Nanobody substitutions against an ASCH domain-containing protein

The surface the nanobody covers combines a helix bearing leucines, glutamates and a lysine, a tryptophan in the preceding loop, and a stretch near the N-terminus. It belongs to the target, an ASCH domain-containing protein from Verrucomicrobia bacterium SCN 57-15. All structures and outcomes here are computed predictions, not lab measurements.

Target sequence: MILSFGLAKAPALAKTKTVTRRDWSDKYASQFRPGTIHSAWTAAPYARGKFIGKIEIISIQREALVNLSKSREYAREELRKEGGLWTLPEFLKLFEELRFGHPFRVEFKWL

Starting nanobody: QVQLQESGGGLVQAGGSLRLSCAASGIIGRVVYSAWYRQTPGKQRERIAIIFSDGDTGYVDSVKGRFTISRDDAKNTMYLQMNSLIPEDTAVYYCNLAQARYRDAEEFWGRGTQVTVSS

Modelled complex:
């Protein structure tokens, strides 16, 4: 599959981003099982996206955004893995603005 | 296709003020946020200010209290008011906008405007 990074392009290009949160259906998310390999792009190819690299899925599960508020250490680590662009209030505000329901937390490694 | 155009850059004395503008065209979805970045040679581009669609703002510590991001929705234009400028504020300033469509989002960039602060 292709994973597009329309936001947080710089940490994706630098391959320092290892977690992304997606508002996917269960059916669509089922294609990203742990151990599966996918292509990362800055946008879809038809939108003039650039290939970044290959990724392997480590884990995928729905995670309530409120979990980020329960532990400062967890939030700090998660914000770093998301690319380090956001403070916690900004990150939570972003998801409110995106109108995500119950997003999947997708953790991956660069190959 | 969203296009962003910055204006208002230039040369200014330390302690002075500038107001940057970013005009947007081609918006076809919901604007999630707009932001200002800056970049000095040899360094990574840094986001210094952000404004969300509901008007909430965020700033990096180095500009907090001196810079103000604002927006005029009728003109599709975002602003950065820069007060108490110091030579370390010398950079190329870029506007950035994130648009949401169909459960996805994409950011767009302006071409940049130079700000030079002389001592």
């Amino acid at each position: 599959m292709i994973l597009s990074f329309g936001l947080a392009k710089a940490p994706a290009l630098a391959k320092t981003k290892t977690v992304t949160r997606r508002d996917w259906s269960d059916k669509y998310a089922s294609q990203f099982r742990p151990g599966t390999i996918h292509s990362a792009w800055t946008a879809a190819p038809y939108a003039r996206g650039k290939f970044i690299g290959k990724i392997e899925i480590i884990s995928i599960q729905r995670e309530a955004l409120v979990n980020l508020s329960k532990s400062r250490e967890y939030a700090r680590e998660e914000l770093r893995k998301e690319g380090g662009l956001w403070t916690l209030p900004e990150f939570l505000k972003l998801f409110e603005e995106l109108r995500f329901g119950h997003p999947f937390r997708v953790e991956f490694k660069w190959l | 296709q969203v296009q962003l155009q910055e204006s208002g850059g230039g040369l200014v004395q330390a302690g002075g003020s500038l107001r940057l503008s970013c005009a947007a065209s081609g918006i076809i979805g919901r604007v999630v946020y707009s932001a200002w970045y800056r970049q000095t040679p040899g360094k990574q581009r840094e986001r210094i200010a952000i404004i969300f669609s509901d008007g909430d703002t965020g700033y990096v510590d180095s500009v907090k209290g001196r810079f103000t991001i604002s927006r005029d929705d009728a003109k599709n234009t975002m602003y950065l008011q820069m007060n108490s400028l110091i030579p370390e504020d010398t950079a190329v300033y870029y506007c950035n906008l994130a648009q949401a469509r169909y459960r996805d989002a994409e950011e767009f960039w302006g071409r940049g405007t130079q700000v030079t602060v002389s001592s």

Residues are numbered sequentially along each chain, not by an antibody scheme. At the start, the binder's CDR1 and CDR2 loops and framework Arg47 cover the target from Leu85 to Arg99, while CDR3 reaches target Gly6, Leu7, Lys9 and Asp23. Each step modifies the best design so far and is compared with it.

The first step, Asp54Tyr with Ala105Val, is predicted to weaken binding to the target. In CDR2, Asp54 forms a salt bridge with target Lys93; tyrosine gives this up to lie against target Glu97 and hydrogen-bond to Arg99. In CDR3, Val105 keeps alanine's contact with target Leu7 and adds Leu98. The lost salt bridge or the extra bulk may outweigh the new contacts, but the two substitutions cannot be judged separately.

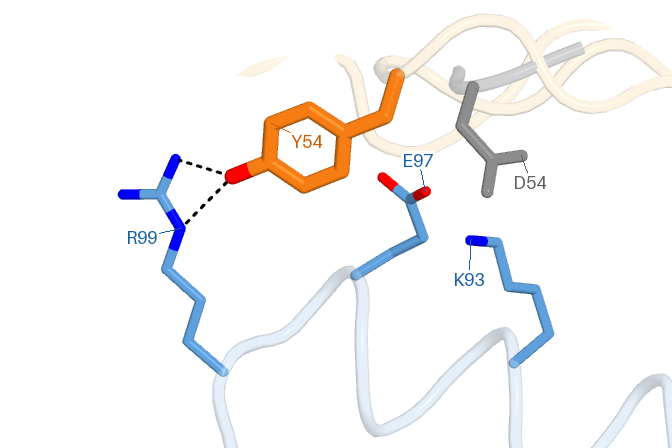
Asp54Tyr near target Lys93, Glu97 and Arg99, with the old side chain in gray, the new one in orange and target residues in blue. Throughout, dashed lines are the polar contacts of just the one model drawn; the text counts only contacts that most of the models share.

For Tyr33Trp with Arg103Phe, the computed verdict is a loss. Tyr33 in CDR1 rests on target Trp86 and Leu94, and Arg103 in CDR3 pairs with target Asp23. The variant docks differently, with Trp33 on target Ala10, Pro11 and Ala14. Phe103 meets target Leu7 and Leu94 and forms a backbone hydrogen bond with Ala8. The new rings find hydrophobic partners, but apparently in a poorer arrangement.

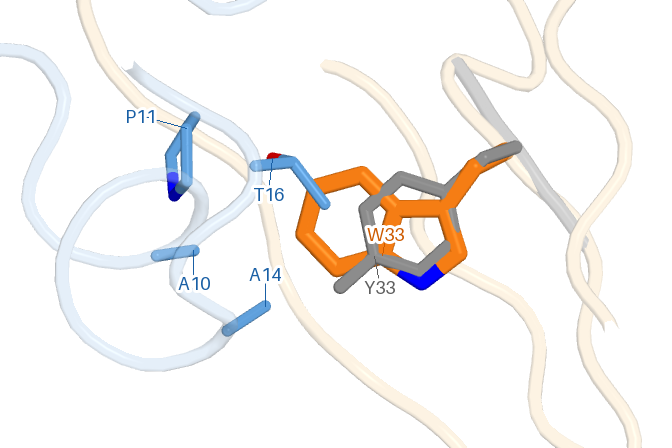
Tyr33Trp with target Ala10, Pro11, Ala14 and Thr16, the old binder laid onto the new pose.

With Glu106Asp, the modelled binder probably holds the target less tightly. Glu106 in CDR3 only grazes target Gly6, Leu7, Lys9 and Ala43, and the shorter aspartate makes no lasting contact. Binder Arg30 gains a salt bridge with target Glu97, but binder Glu107 loses its backbone hydrogen bond to target Lys9, suggesting that the shortening disturbs this part of the loop.

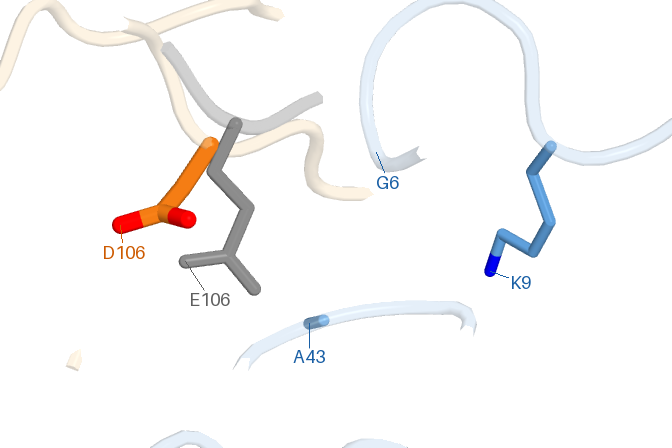
Glu106Asp beside target Gly6, Lys9 and Ala43.

The predicted consequence of Ile50Asn with Glu107Asn is a large loss in complex formation. Ile50 in CDR2 sits against target Trp86, while Glu107 touches target Leu7 and Lys9 and bonds through its backbone to Gly6 and Lys9. The variant cannot be placed reliably, so its contacts are unknown. A polar amide would plausibly cover the tryptophan less well than isoleucine, though either substitution could contribute.

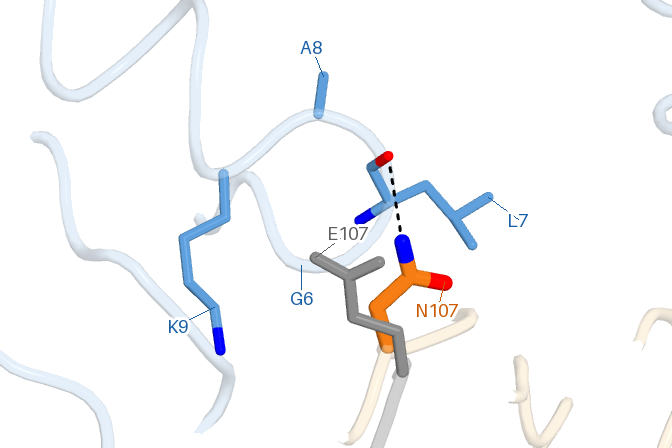
Glu107Asn with target Gly6, Leu7, Ala8 and Lys9.

If the binder takes Val32His and Phe52Asp, its complex is expected to form far less readily. Val32 in CDR1 lies against target Glu97 and Leu98, and Phe52 in CDR2 spans target Glu90, Lys93 and Glu97. No dependable binding arrangement emerges for the variant. One possible cause is that aspartate removes a broad ring and puts negative charge between two glutamates; histidine may also fit valine's space poorly.

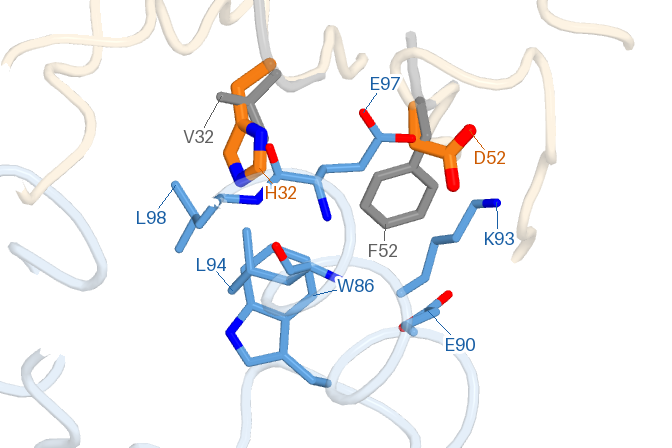
Phe52Asp and Val32His laid onto the earlier design's pose, with target Trp86, Glu90, Lys93, Leu94, Glu97 and Leu98.

Tyr33Met with Glu107Val weakens predicted binding. Methionine only brushes target Leu7 and Leu94, without tyrosine's contact with Trp86. Val107 touches target Gly6 and Leu7 but lacks the backbone hydrogen bonds to Gly6 and Lys9. The binder shifts, its Ala105 leaving target Leu7 while its Gln1 and Glu106 bond to target Tyr46. These new bonds seem insufficient to replace what is lost.

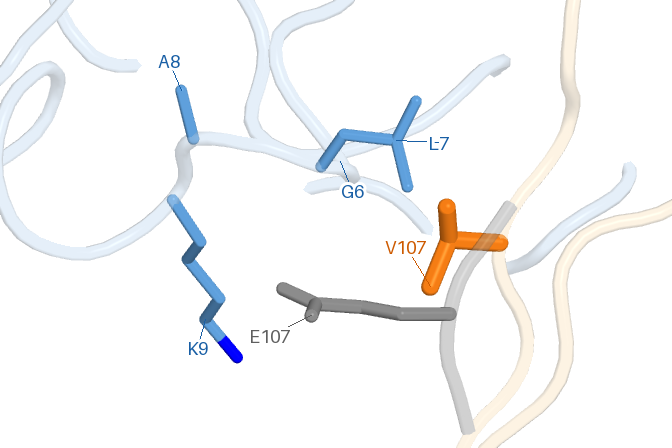
Glu107Val alongside target Gly6, Leu7, Ala8 and Lys9.

For Asp54Asn alone, the computed verdict is a gain. Aspartate pairs with target Lys93 but also sits close to the negative charge of Glu97. Asparagine, similar in size and neutral, gives up the salt bridge and settles against Glu97. Relief from repulsion appears to be worth more than the ion pair, at least when the side chain keeps its shape. Asn54 is carried into the best design so far.

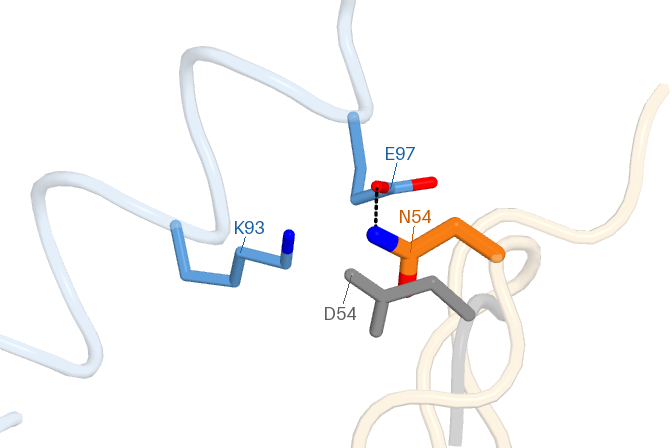
Asp54Asn next to target Lys93 and Glu97.

With Tyr33Leu, the binder is predicted to bind less tightly. Leucine still meets target Trp86 but no longer reaches Leu94. This single substitution suggests that being hydrophobic is not enough at position 33, where tyrosine's long, flat side chain covers both target residues.

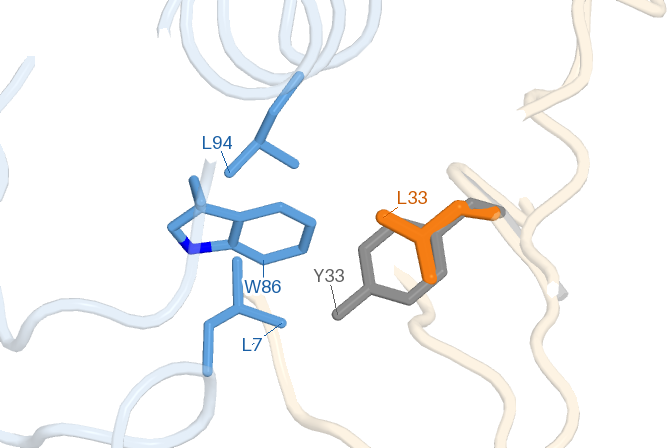
Tyr33Leu among target Leu7, Trp86 and Leu94.

Arg103Asn brings a loss in modelled complex formation. In the best design so far, Arg103 hydrogen-bonds to the backbone of target Asp23, whereas asparagine finds no consistent partner. The shorter side chain probably cannot span the gap from CDR3 to this edge of the site.

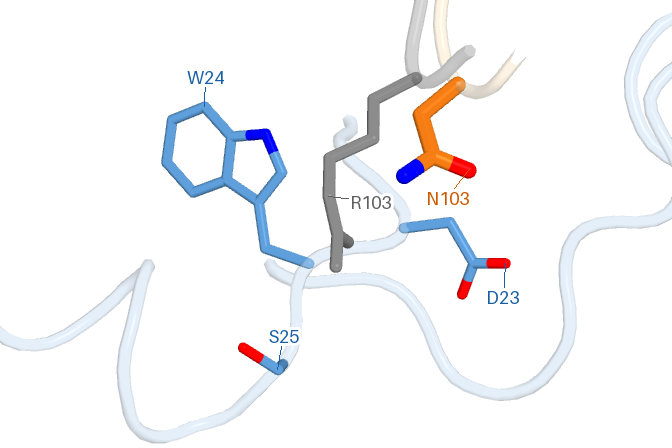
Arg103Asn with target Asp23, Trp24 and Ser25.

If the binder undergoes Ser53Thr and Asn54Val, the complex is expected to form much less readily. Both original CDR2 residues engage target Glu97, Ser53 by a hydrogen bond and Asn54 by close contact. The variant's position on the target is uncertain. Two adjacent side chains that branch near the backbone may strain the loop, and valine offers the glutamate no polar group, but neither effect is isolated.

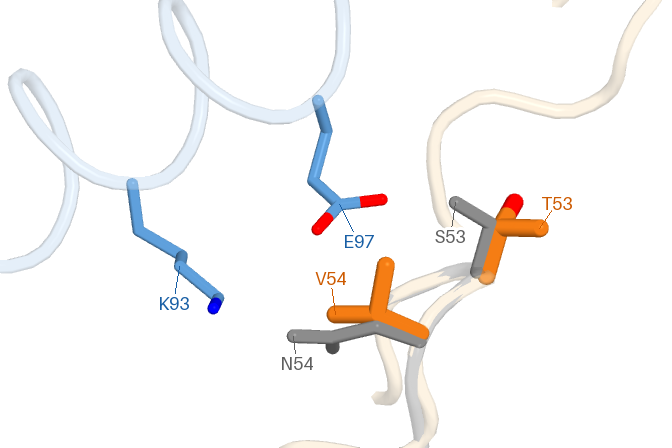
Asn54Val and Ser53Thr laid onto the earlier design's pose, near target Lys93 and Glu97.

Tyr33Asn with Ala105Ile greatly weakens predicted binding. Before the change, binder Tyr33 covers target Trp86 and Leu94, and binder Ala105 touches target Leu7. The prediction settles on no reliable arrangement for the variant, leaving its contacts unknown. Asparagine is probably too short and polar to stand in for the ring, and isoleucine may crowd alanine's space, but their shares of the loss cannot be told apart.

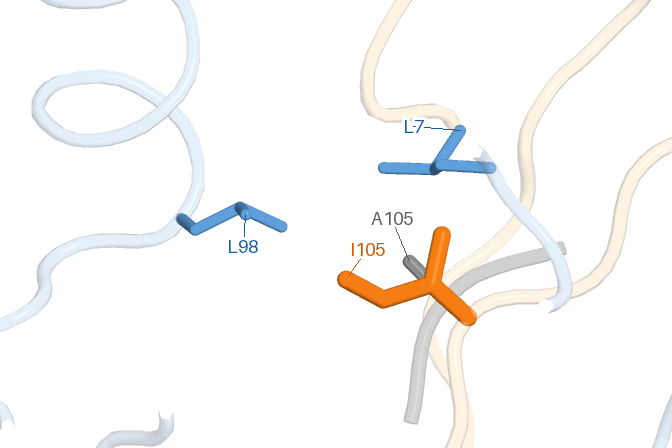
Ala105Ile near target Leu7 and Leu98.

For Arg30Lys with Arg101Tyr, the computed verdict is a loss. In CDR1, lysine preserves arginine's hydrogen bond to the backbone of target Glu97 and stays near the like charge of target Arg99, but no longer rests against that residue. Position 101 in CDR3 only skims target Tyr46 before and after. The lost packing is the visible difference, although an effect of Tyr101 cannot be excluded.

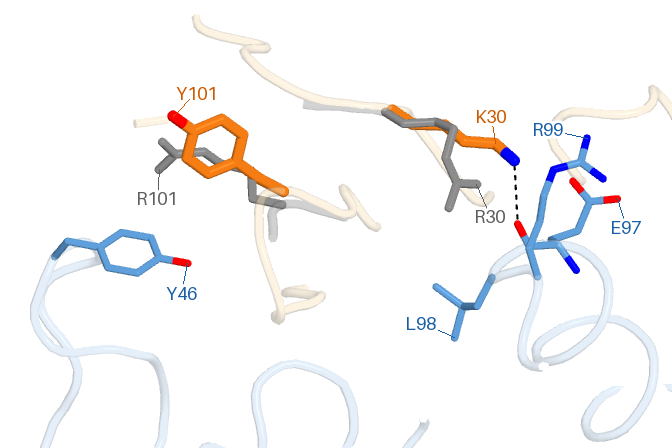
Arg30Lys and Arg101Tyr with target Tyr46, Glu97, Leu98 and Arg99.

With Glu107Ala, the binder is predicted to bind the target more tightly. Alanine retains the backbone-to-backbone hydrogen bond with target Gly6, though the Leu7 contact and the bond to Lys9 drop out at this step. Elsewhere, binder Phe52 now reaches target Leu94, and binder Arg103 lies against target Tyr28. Position 107 seems to work mainly through its backbone, and a small side chain may let the rest of the binder seat better. Ala107 is kept alongside Asn54.

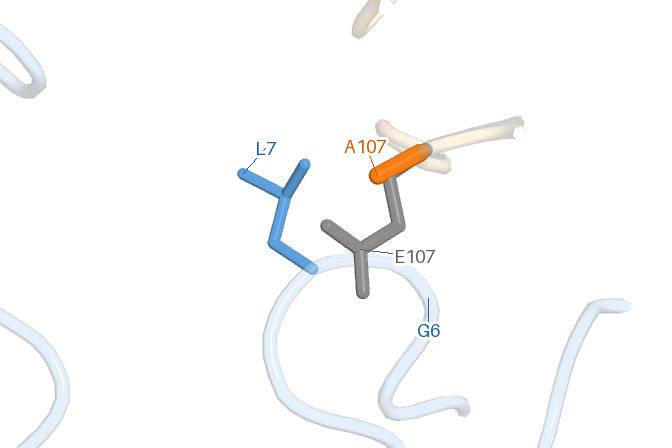
Glu107Ala beside target Gly6 and Leu7.

With Val32Ala and Tyr33Arg, the binder is predicted to hold the target far less tightly. The original pair covers target Glu97 and Leu98 through Val32, and Trp86 and Leu94 through Tyr33. The variant has no trustworthy placement from which to read contacts. Alanine would shrink the hydrophobic cover and arginine would bring charge onto a nonpolar patch, either of which could be costly.

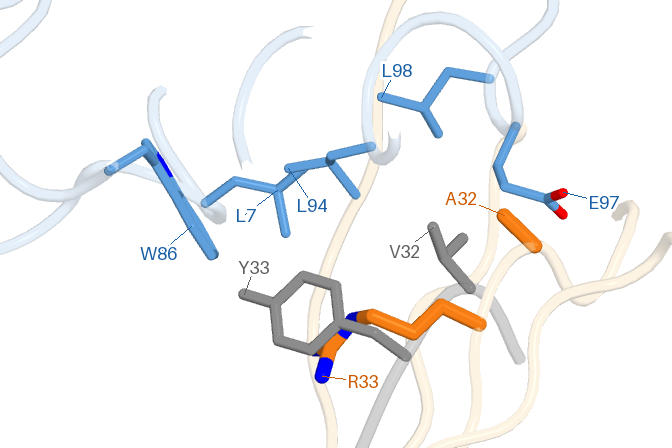
Val32Ala and Tyr33Arg with target Leu7, Trp86, Leu94, Glu97 and Leu98.

The predicted consequence of Phe52Trp with Asn54Ser is a gain in complex formation. Tryptophan keeps phenylalanine's contacts with target Lys93, Leu94 and Glu97, and its larger ring system also reaches Trp86. Asn54 by now both touches and hydrogen-bonds to target Glu97; serine bonds to Lys93 and Glu97 and adds a backbone bond to the latter. Binder Asp56 comes near the like charge of Glu97, apparently a tolerable cost. Wider packing and added hydrogen bonds may both help, and the two substitutions are carried forward together.

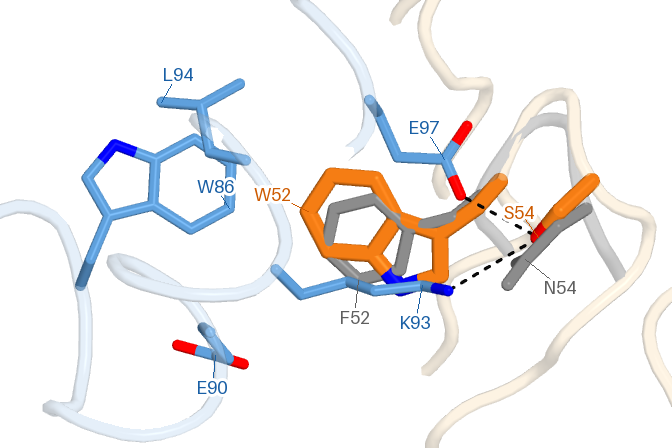
Phe52Trp and Asn54Ser with target Trp86, Glu90, Lys93, Leu94 and Glu97.

If the binder takes Asp56Glu, the complex is expected to form about as readily. Either acid at this CDR2 position lies against target Lys93 and forms a salt bridge with it. Glutamate avoids the close approach to target Glu97, and binder Ser53 gains a backbone hydrogen bond to that residue, yet these changes bring no clear advantage. Asp56 stays.

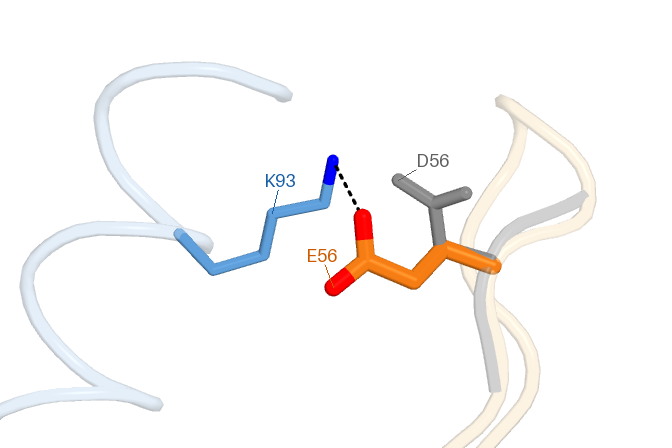
Asp56Glu beside target Lys93.

The best design overall carries Phe52Trp, Asp54Ser (reached by way of asparagine) and Glu107Ala, and its predicted binding is far better than that of the starting nanobody.

Final nanobody: QVQLQESGGGLVQAGGSLRLSCAASGIIGRVVYSAWYRQTPGKQRERIAIIWSSGDTGYVDSVKGRFTISRDDAKNTMYLQMNSLIPEDTAVYYCNLAQARYRDAEAFWGRGTQVTVSS

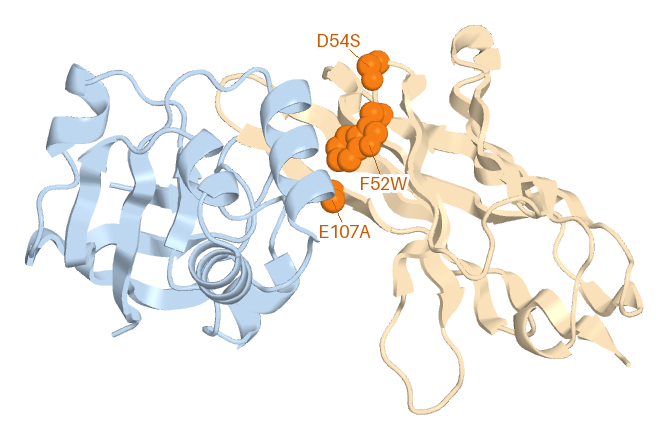
The whole final complex, with the target in pale blue, the binder in pale orange and the side chains that differ from the start as orange spheres.

The predictions favor a binder that covers the target's Trp86, Leu94 and Leu98 with well-fitted hydrophobic side chains: valine at 32, tyrosine at 33, isoleucine at 50 and a large aromatic at 52. Of these, only Tyr33 is tested on its own. Around them, small neutral hydrogen-bonding residues at binder positions 53 and 54 suit target Glu97, and either acid at 56 serves target Lys93. Binder Arg30 bonds to the backbone of Glu97, and Arg47, never varied, pairs with target Glu90.

In CDR3, the predictions favor long-reaching arginine at 103, probably glutamate over aspartate at 106, and alanine at 107 with its backbone bonded to target Gly6. In the final model, binder Arg103 rests on target Tyr28, Ala105 touches target Leu7, Glu106 pairs with target Lys9, and binder residues 101, 102 and 104 engage target Tyr46. The changes to avoid, as far as these models show, are replacing Tyr33, shortening Arg103 and placing negative charge at 54. Paired substitutions also argue, less directly, against small polar residues at 50 or 52 and bulkier hydrophobic ones at 54 or 105.